The surface covered by this antibody Fv ran across the strands of an ACT domain-containing protein from Steroidobacteraceae, taking in adjoining loops and part of a helix. It mixed hydrophobic side chains with charged ones and exposed backbone.

Target: MQVGNAAALRLKAVVEADPGALVRVLQFFQARNLIPRSVASERLGDEYLQIQIELDPTELADDGFRIVVSKINELPIVLAAVACD

Starting Fv: VH: EVQLQESGPSLVKPSQTLSLTCSVTGDSIEYNLWSWIRKFPGNKLEYMGYIVNEEFIRYHPSLKSRISITRDTSKNQYYLQLNSVTTEDTATYYCARGNINYWGQGTSVTVSS VL: DIVLTQSPATLSVTPGDSVSLSCRASQSVENFVHWYQQKSHESPRLLIKYVSTLHSGIPSRFSGSGSGTDFTLSINSVETEDFGMYFCQQRFNKLSTFGGGTKLEIK

Every structure and binding outcome here was computed, and none was measured. Binder residues are marked HC (heavy chain) or LC (light chain), and unmarked residues are the target's. Numbering is sequential along each chain. Each step edited the best design so far, called the parent sequence.

Step 1 made HC N99D and LC R91I, giving a variant predicted to bind worse than the parent sequence. HC Asn99, in CDR-H3, had rested against Glu16 and made a backbone hydrogen bond to Tyr48, while LC Arg91, in CDR-L3, formed a salt bridge with Glu16. The variant had no reliable pose. Removing a positive charge and adding a negative one beside the same glutamate may have been the cost.

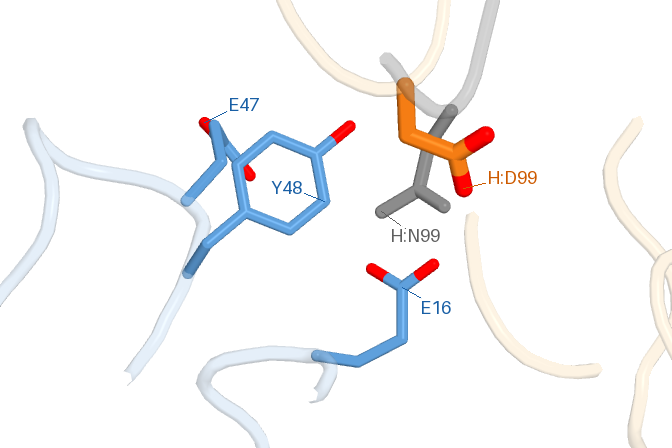
HC N99D with Glu16, Glu47 and Tyr48, showing the old side chain in gray, the new one in orange and target residues in blue. Each close-up shows one of several predicted models, with close polar atoms joined by dashes; the text counts only contacts that most of the models share.

Step 2 introduced HC F56Y, HC N99L and LC F32L, and predicted binding went down. HC Phe56, in CDR-H2, had lain against Asn73, Ala80 and Val82, and LC Phe32, in CDR-L1, against Pro76 and Ile77. Both nonpolar contacts were altered along with the amide beside Glu16, and with no dependable model the loss could not be assigned.

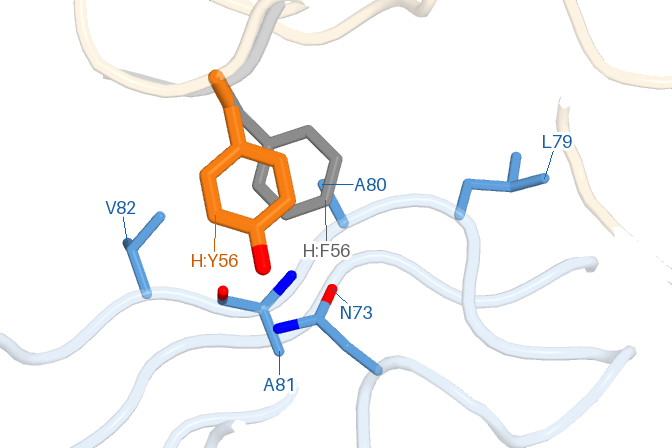
HC F56Y laid onto the parent's pose, with Asn73, Leu79, Ala80 and Val82.

In step 3, binding with HC L33Y, HC G98M and LC F32M was predicted to worsen. HC Leu33, in CDR-H1, had contacted Leu79, and HC Gly98 had grazed Glu47 and Tyr48. Larger side chains there may have crowded the interface, while LC Met32 offered Pro76 no flat ring. The pose was too uncertain to tell.

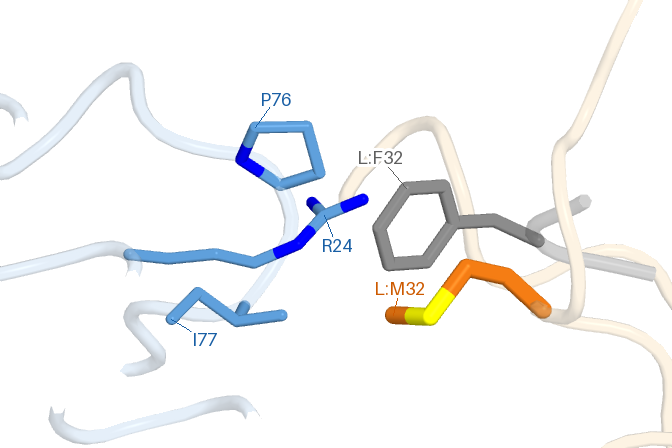
LC F32M with Arg24, Pro76 and Ile77.

Step 4, HC R58A with LC E30Y, left the modelled complex about as stable as before. HC Arg58 had only brushed Asn73, but LC Glu30 had a salt bridge with Arg24. Neither replacement kept a steady contact, suggesting that this bridge contributed little.

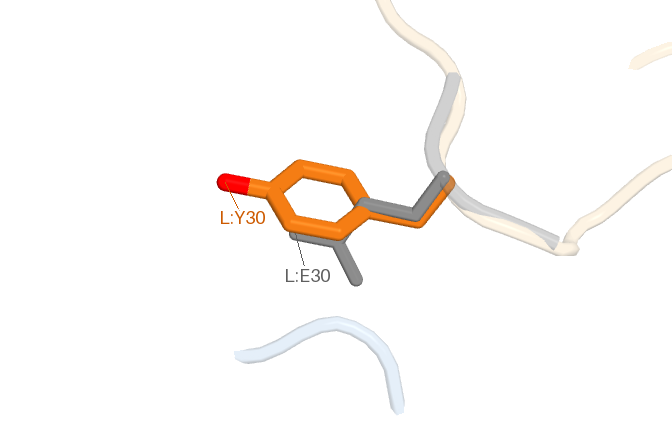
LC E30Y, with the old binder laid onto the new pose and no target residue near enough to draw.

Step 5 combined HC N32D, HC F56V and HC G98D, and the result was expected to bind worse than the parent sequence. HC Asn32 and HC Gly98 had both sat at the edge of Glu47 and Tyr48, so the new aspartates may have been repelled by the glutamate. Valine also offered less surface than HC Phe56 had laid on Ala80 and Val82. No trustworthy pose emerged.

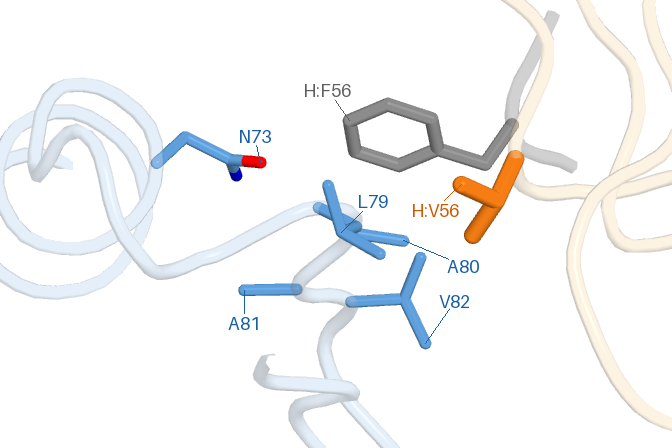
HC F56V laid onto the parent's pose, with Asn73, Leu79, Ala80 and Val82.

With HC Y31D and HC N101T in step 6, predicted binding went up. HC Tyr31 had only skimmed Leu44, whereas HC Asp31 made a backbone-to-backbone hydrogen bond with Gly45, perhaps because a smaller residue let the loops approach. HC Thr101 kept the asparagine's hydrogen bond to Glu47 and also nestled against it, as suits a side chain with both hydroxyl and methyl. HC Tyr50 gained contact with Leu79. Both edits were carried forward.

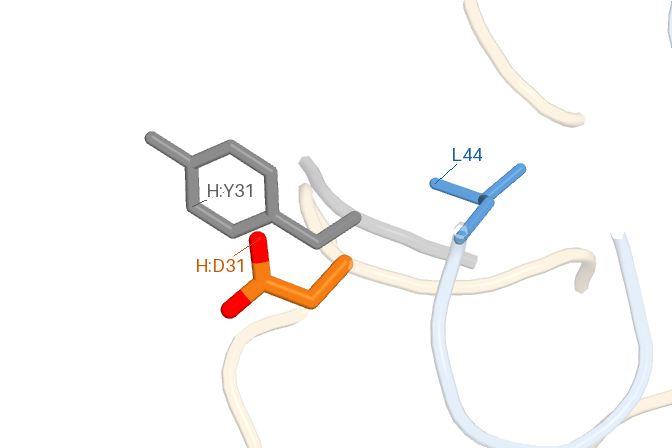
HC Y31D with Leu44, the old binder laid onto the new pose.

In step 7, binding with HC N32L, HC T101E and LC R91D was predicted to worsen sharply. HC Asn32 had lightly touched the loop around Gly45. The other edits put carboxylates where HC Thr101 had bonded to Glu47 and LC Arg91 had paired with Glu16. Repulsion was a plausible cause, though no reliable pose was available to show it.

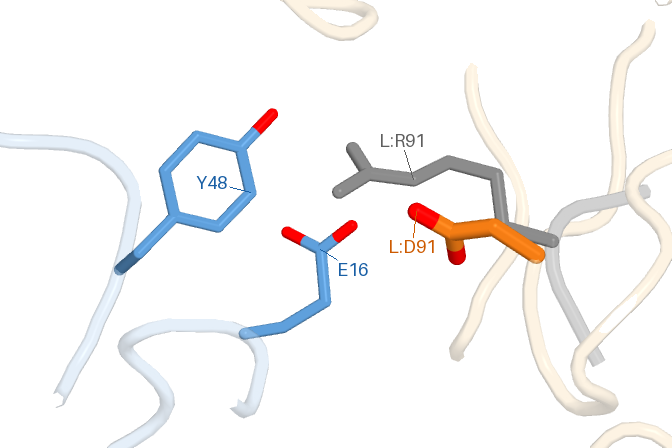
LC R91D with Glu16 and Tyr48.

Step 8, made of HC D31S, HC N99M and LC Y50T, left the predicted stability roughly unchanged. HC Ser31 kept the Gly45 bond and HC Met99 kept the Tyr48 bond, both being main-chain interactions. The longer methionine also reached Leu79. In CDR-L2, LC Thr50 lost the tyrosine's hydrogen bond to Glu16, and the LC Glu30 bridge to Arg24 disappeared, so gains and losses may have cancelled.

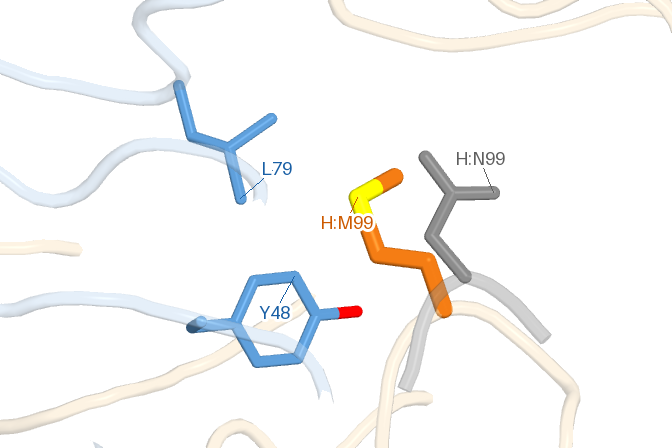
HC N99M with Tyr48 and Leu79.

Step 9 made HC D31S, HC N32I and LC Y50V, giving a design predicted to bind far worse than the parent sequence. The variant could not be placed with confidence. The serine and the loss of the LC Tyr50 bond to Glu16 had both been tolerated in step 8, so suspicion fell on branched HC Ile32 beside the Gly45 loop, although LC Val50 was not cleared.

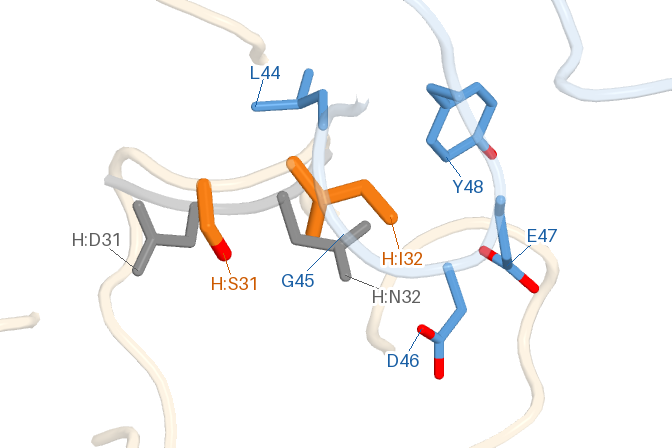
HC N32I and HC D31S laid onto the parent's pose, with the target stretch from Leu44 to Tyr48.

With HC V52D and LC F32L in step 10, predicted binding fell steeply. HC Val52 had sat loosely by Val14, Leu44 and Gln50, a largely nonpolar spot where a carboxylate would probably shed water without finding a partner. The ring of LC Phe32, which had rested on Ile77, was also gone. No credible pose distinguished the two effects.

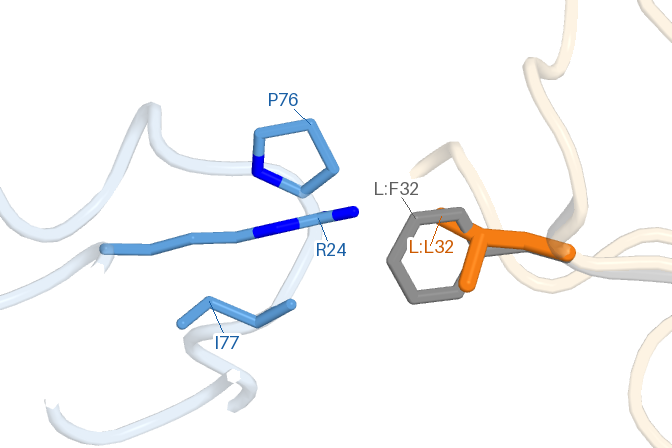
LC F32L laid onto the parent's pose, with Arg24, Pro76 and Ile77.

In step 11, binding with HC R58W and LC F92M was predicted to hold. HC Arg58 had been marginal near Asn73 and Leu79, LC Phe92 had covered Pro76, and neither replacement made a lasting contact. The Arg24 bridge also lapsed. However, LC Phe32 picked up Pro76 and LC Lys94 gained a hydrogen bond to Asn73, which may have compensated.

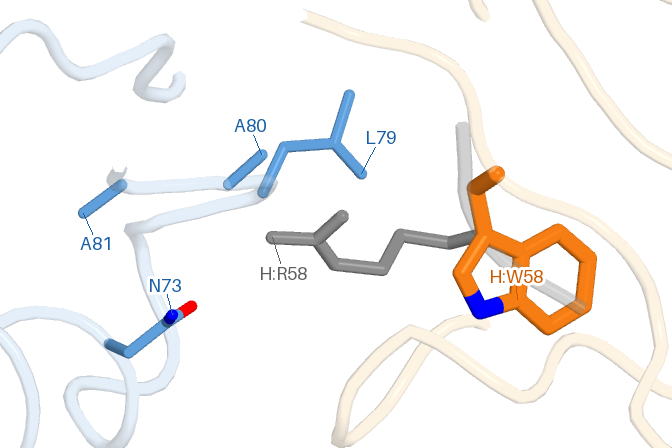
HC R58W with Asn73, Leu79, Ala80 and Ala81.

Step 12 combined HC D31K, HC Y50I, HC F56G and LC F92I, and was predicted to destabilize the complex. HC Tyr50 had leaned on Leu79 and hydrogen-bonded to its backbone, which an isoleucine side chain cannot do. Glycine removed the ring that had spread from Lys12 and Val14 to Val82. The Gly45 and Pro76 partners changed too, and the uncertain pose singled out no cause.

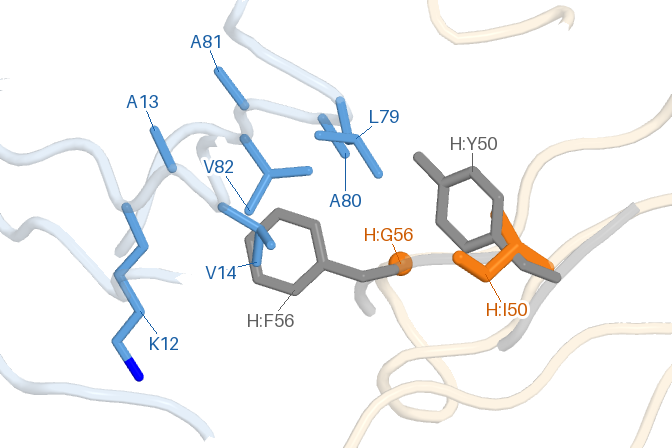
HC F56G and HC Y50I laid onto the parent's pose, with Lys12, Val14, Leu79, Ala80 and Val82.

Step 13 made HC N53D, HC F56I and LC S96I, and the result was expected to bind better than the parent sequence. HC Asn53 had hardly reached Gln50, but HC Asp53 formed a salt bridge with Lys12. HC Ile56 covered less than the phenylalanine, keeping Lys12 and Val14. HC Glu55 gained a bridge to Arg10 and contact with Lys12, and HC Val52 settled on Val14, while the HC Tyr50 packing on Leu79 and the Arg24 bridge were lost. LC position 96 had no steady contact before or after. Matching acids to this basic patch seemed the likeliest benefit, and all three edits were kept.

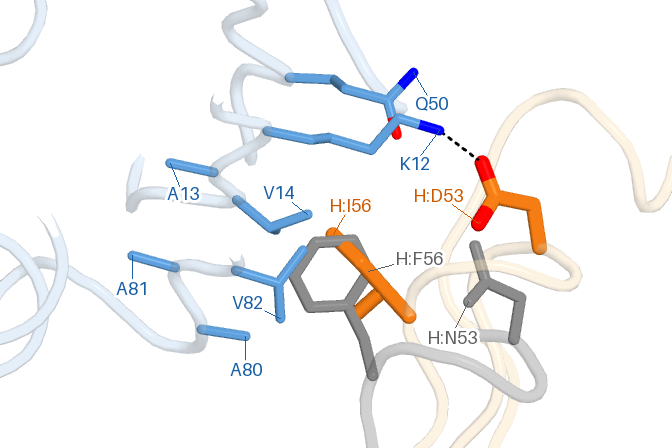
HC F56I and HC N53D with Lys12, Val14, Gln50, Ala80 and Val82.

With HC N99Q, LC E30Q and LC F32Y in step 14, predicted binding rose. The longer HC Gln99 kept the backbone bond to Tyr48 and traded contact with Glu47 for Leu79. LC Tyr32 stayed on Pro76 and Ile77 but left Glu16, and LC position 30 remained at the fringe of Pro76. HC Glu55 lost Arg10 and Cys84, and HC Ile56 lost Val14, so the contacts did not readily explain the gain. These edits joined the parent sequence.

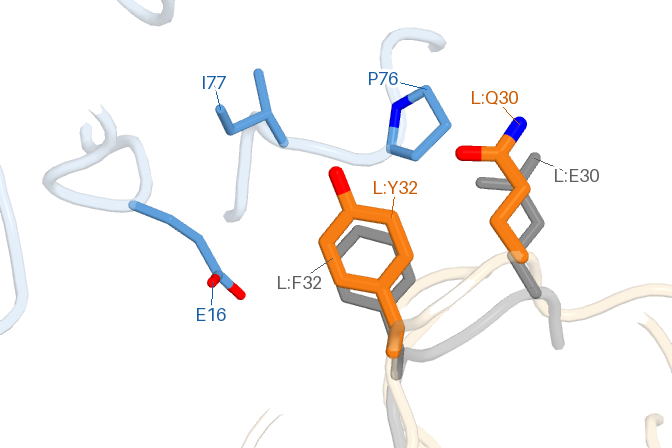
LC F32Y and LC E30Q with Glu16, Pro76 and Ile77.

In step 15, binding with HC I29V, HC E30S, HC L33V and HC R58G was predicted to improve. HC Leu33 had contacted Tyr48, and the smaller HC Val33 met both Tyr48 and Leu79, suggesting a closer fit. HC position 29 stayed off the target, HC position 30 still just grazed Leu44, and HC Gly58 gave up the arginine's contact with Ala80. HC Tyr50 exchanged its hydrogen bond to Leu79 for packing, HC Gln99 shifted from Leu79 and the Tyr48 bond toward the Glu47 backbone, and HC Glu55 regained Cys84. All four edits were retained, with none tested alone.

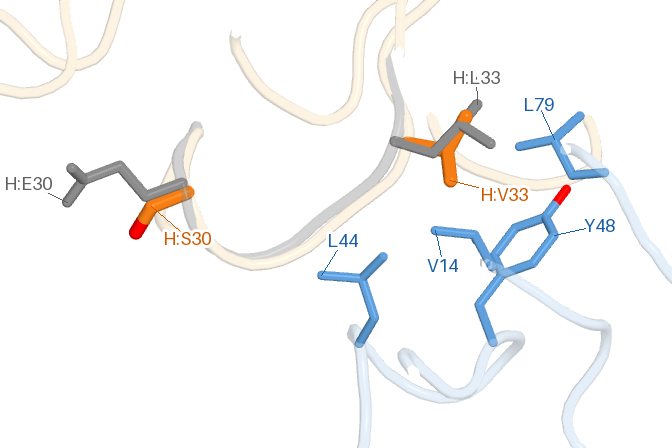
HC L33V and HC E30S with Val14, Leu44, Tyr48 and Leu79.

Step 16, comprising HC D31A, HC V33W, HC Q99H and LC K94W, destabilized the modelled complex. HC Ala31 kept the Gly45 bond, HC Trp33 added Val14 and Ala80 to the valine's contacts, and HC His99 bonded to Tyr48 in place of Glu47. But LC Lys94 had donated hydrogen bonds to the backbone of Asn73, Leu75 and Val78, and LC Trp94 merely brushed Leu79. HC Thr101 also lost its Glu47 bond, and HC Tyr50 and HC Ile56 came off Leu79 and Val82. The added bulk apparently did not repay these losses.

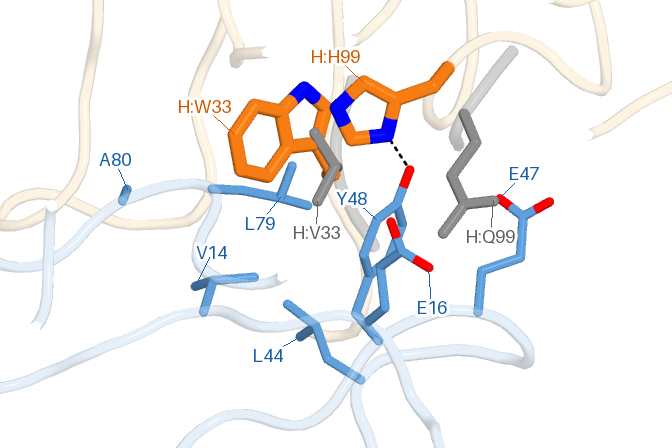
HC V33W and HC Q99H with Val14, Glu47, Tyr48, Leu79 and Ala80.

The best design was that of step 15, which carried the edits of steps 6, 13, 14 and 15. It had a confidently modelled interface and was predicted to bind far better than the starting Fv.

Final Fv: VH: EVQLQESGPSLVKPSQTLSLTCSVTGDSVSDNVWSWIRKFPGNKLEYMGYIVDEEIIGYHPSLKSRISITRDTSKNQYYLQLNSVTTEDTATYYCARGQITYWGQGTSVTVSS VL: DIVLTQSPATLSVTPGDSVSLSCRASQSVQNYVHWYQQKSHESPRLLIKYVSTLHSGIPSRFSGSGSGTDFTLSINSVETEDFGMYFCQQRFNKLITFGGGTKLEIK

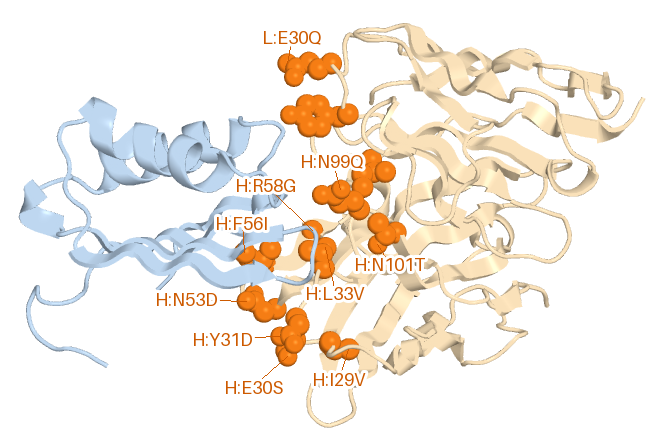
The whole final complex, with the target in pale blue, the binder in pale orange and side chains that differ from the start as orange spheres.

The predictions favored matching each charged patch of the target. In the final model, HC Asp53 and HC Glu55 met Lys12, with HC Glu55 also bridging to Arg10. Glu16 took LC Arg91 and the hydroxyl of LC Tyr50, and Glu47 took HC Thr101, HC Gln99 and framework LC Lys49. Exposed backbone was satisfied by the amine of LC Lys94 at Asn73, Leu75 and Val78, and by the main chain of HC Asp31 at Gly45.

For the nonpolar surface, the models preferred compact side chains at HC Val33, HC Val52 and HC Ile56, against Tyr48, Leu79, Val14 and Val82. Rings served at HC Tyr50 on Leu79 and at LC Tyr32 and LC Phe92 on Pro76, though the last was replaceable, as were HC Arg58 and the bridge to Arg24.

Since edits always came in groups, the warnings remained inferences. The predictions disfavored acids near Glu16, Glu47 or Val14, large aromatics at HC position 33, aliphatic replacements for HC Asn32 or the ring at LC position 32, and the removal of LC Arg91 or LC Lys94.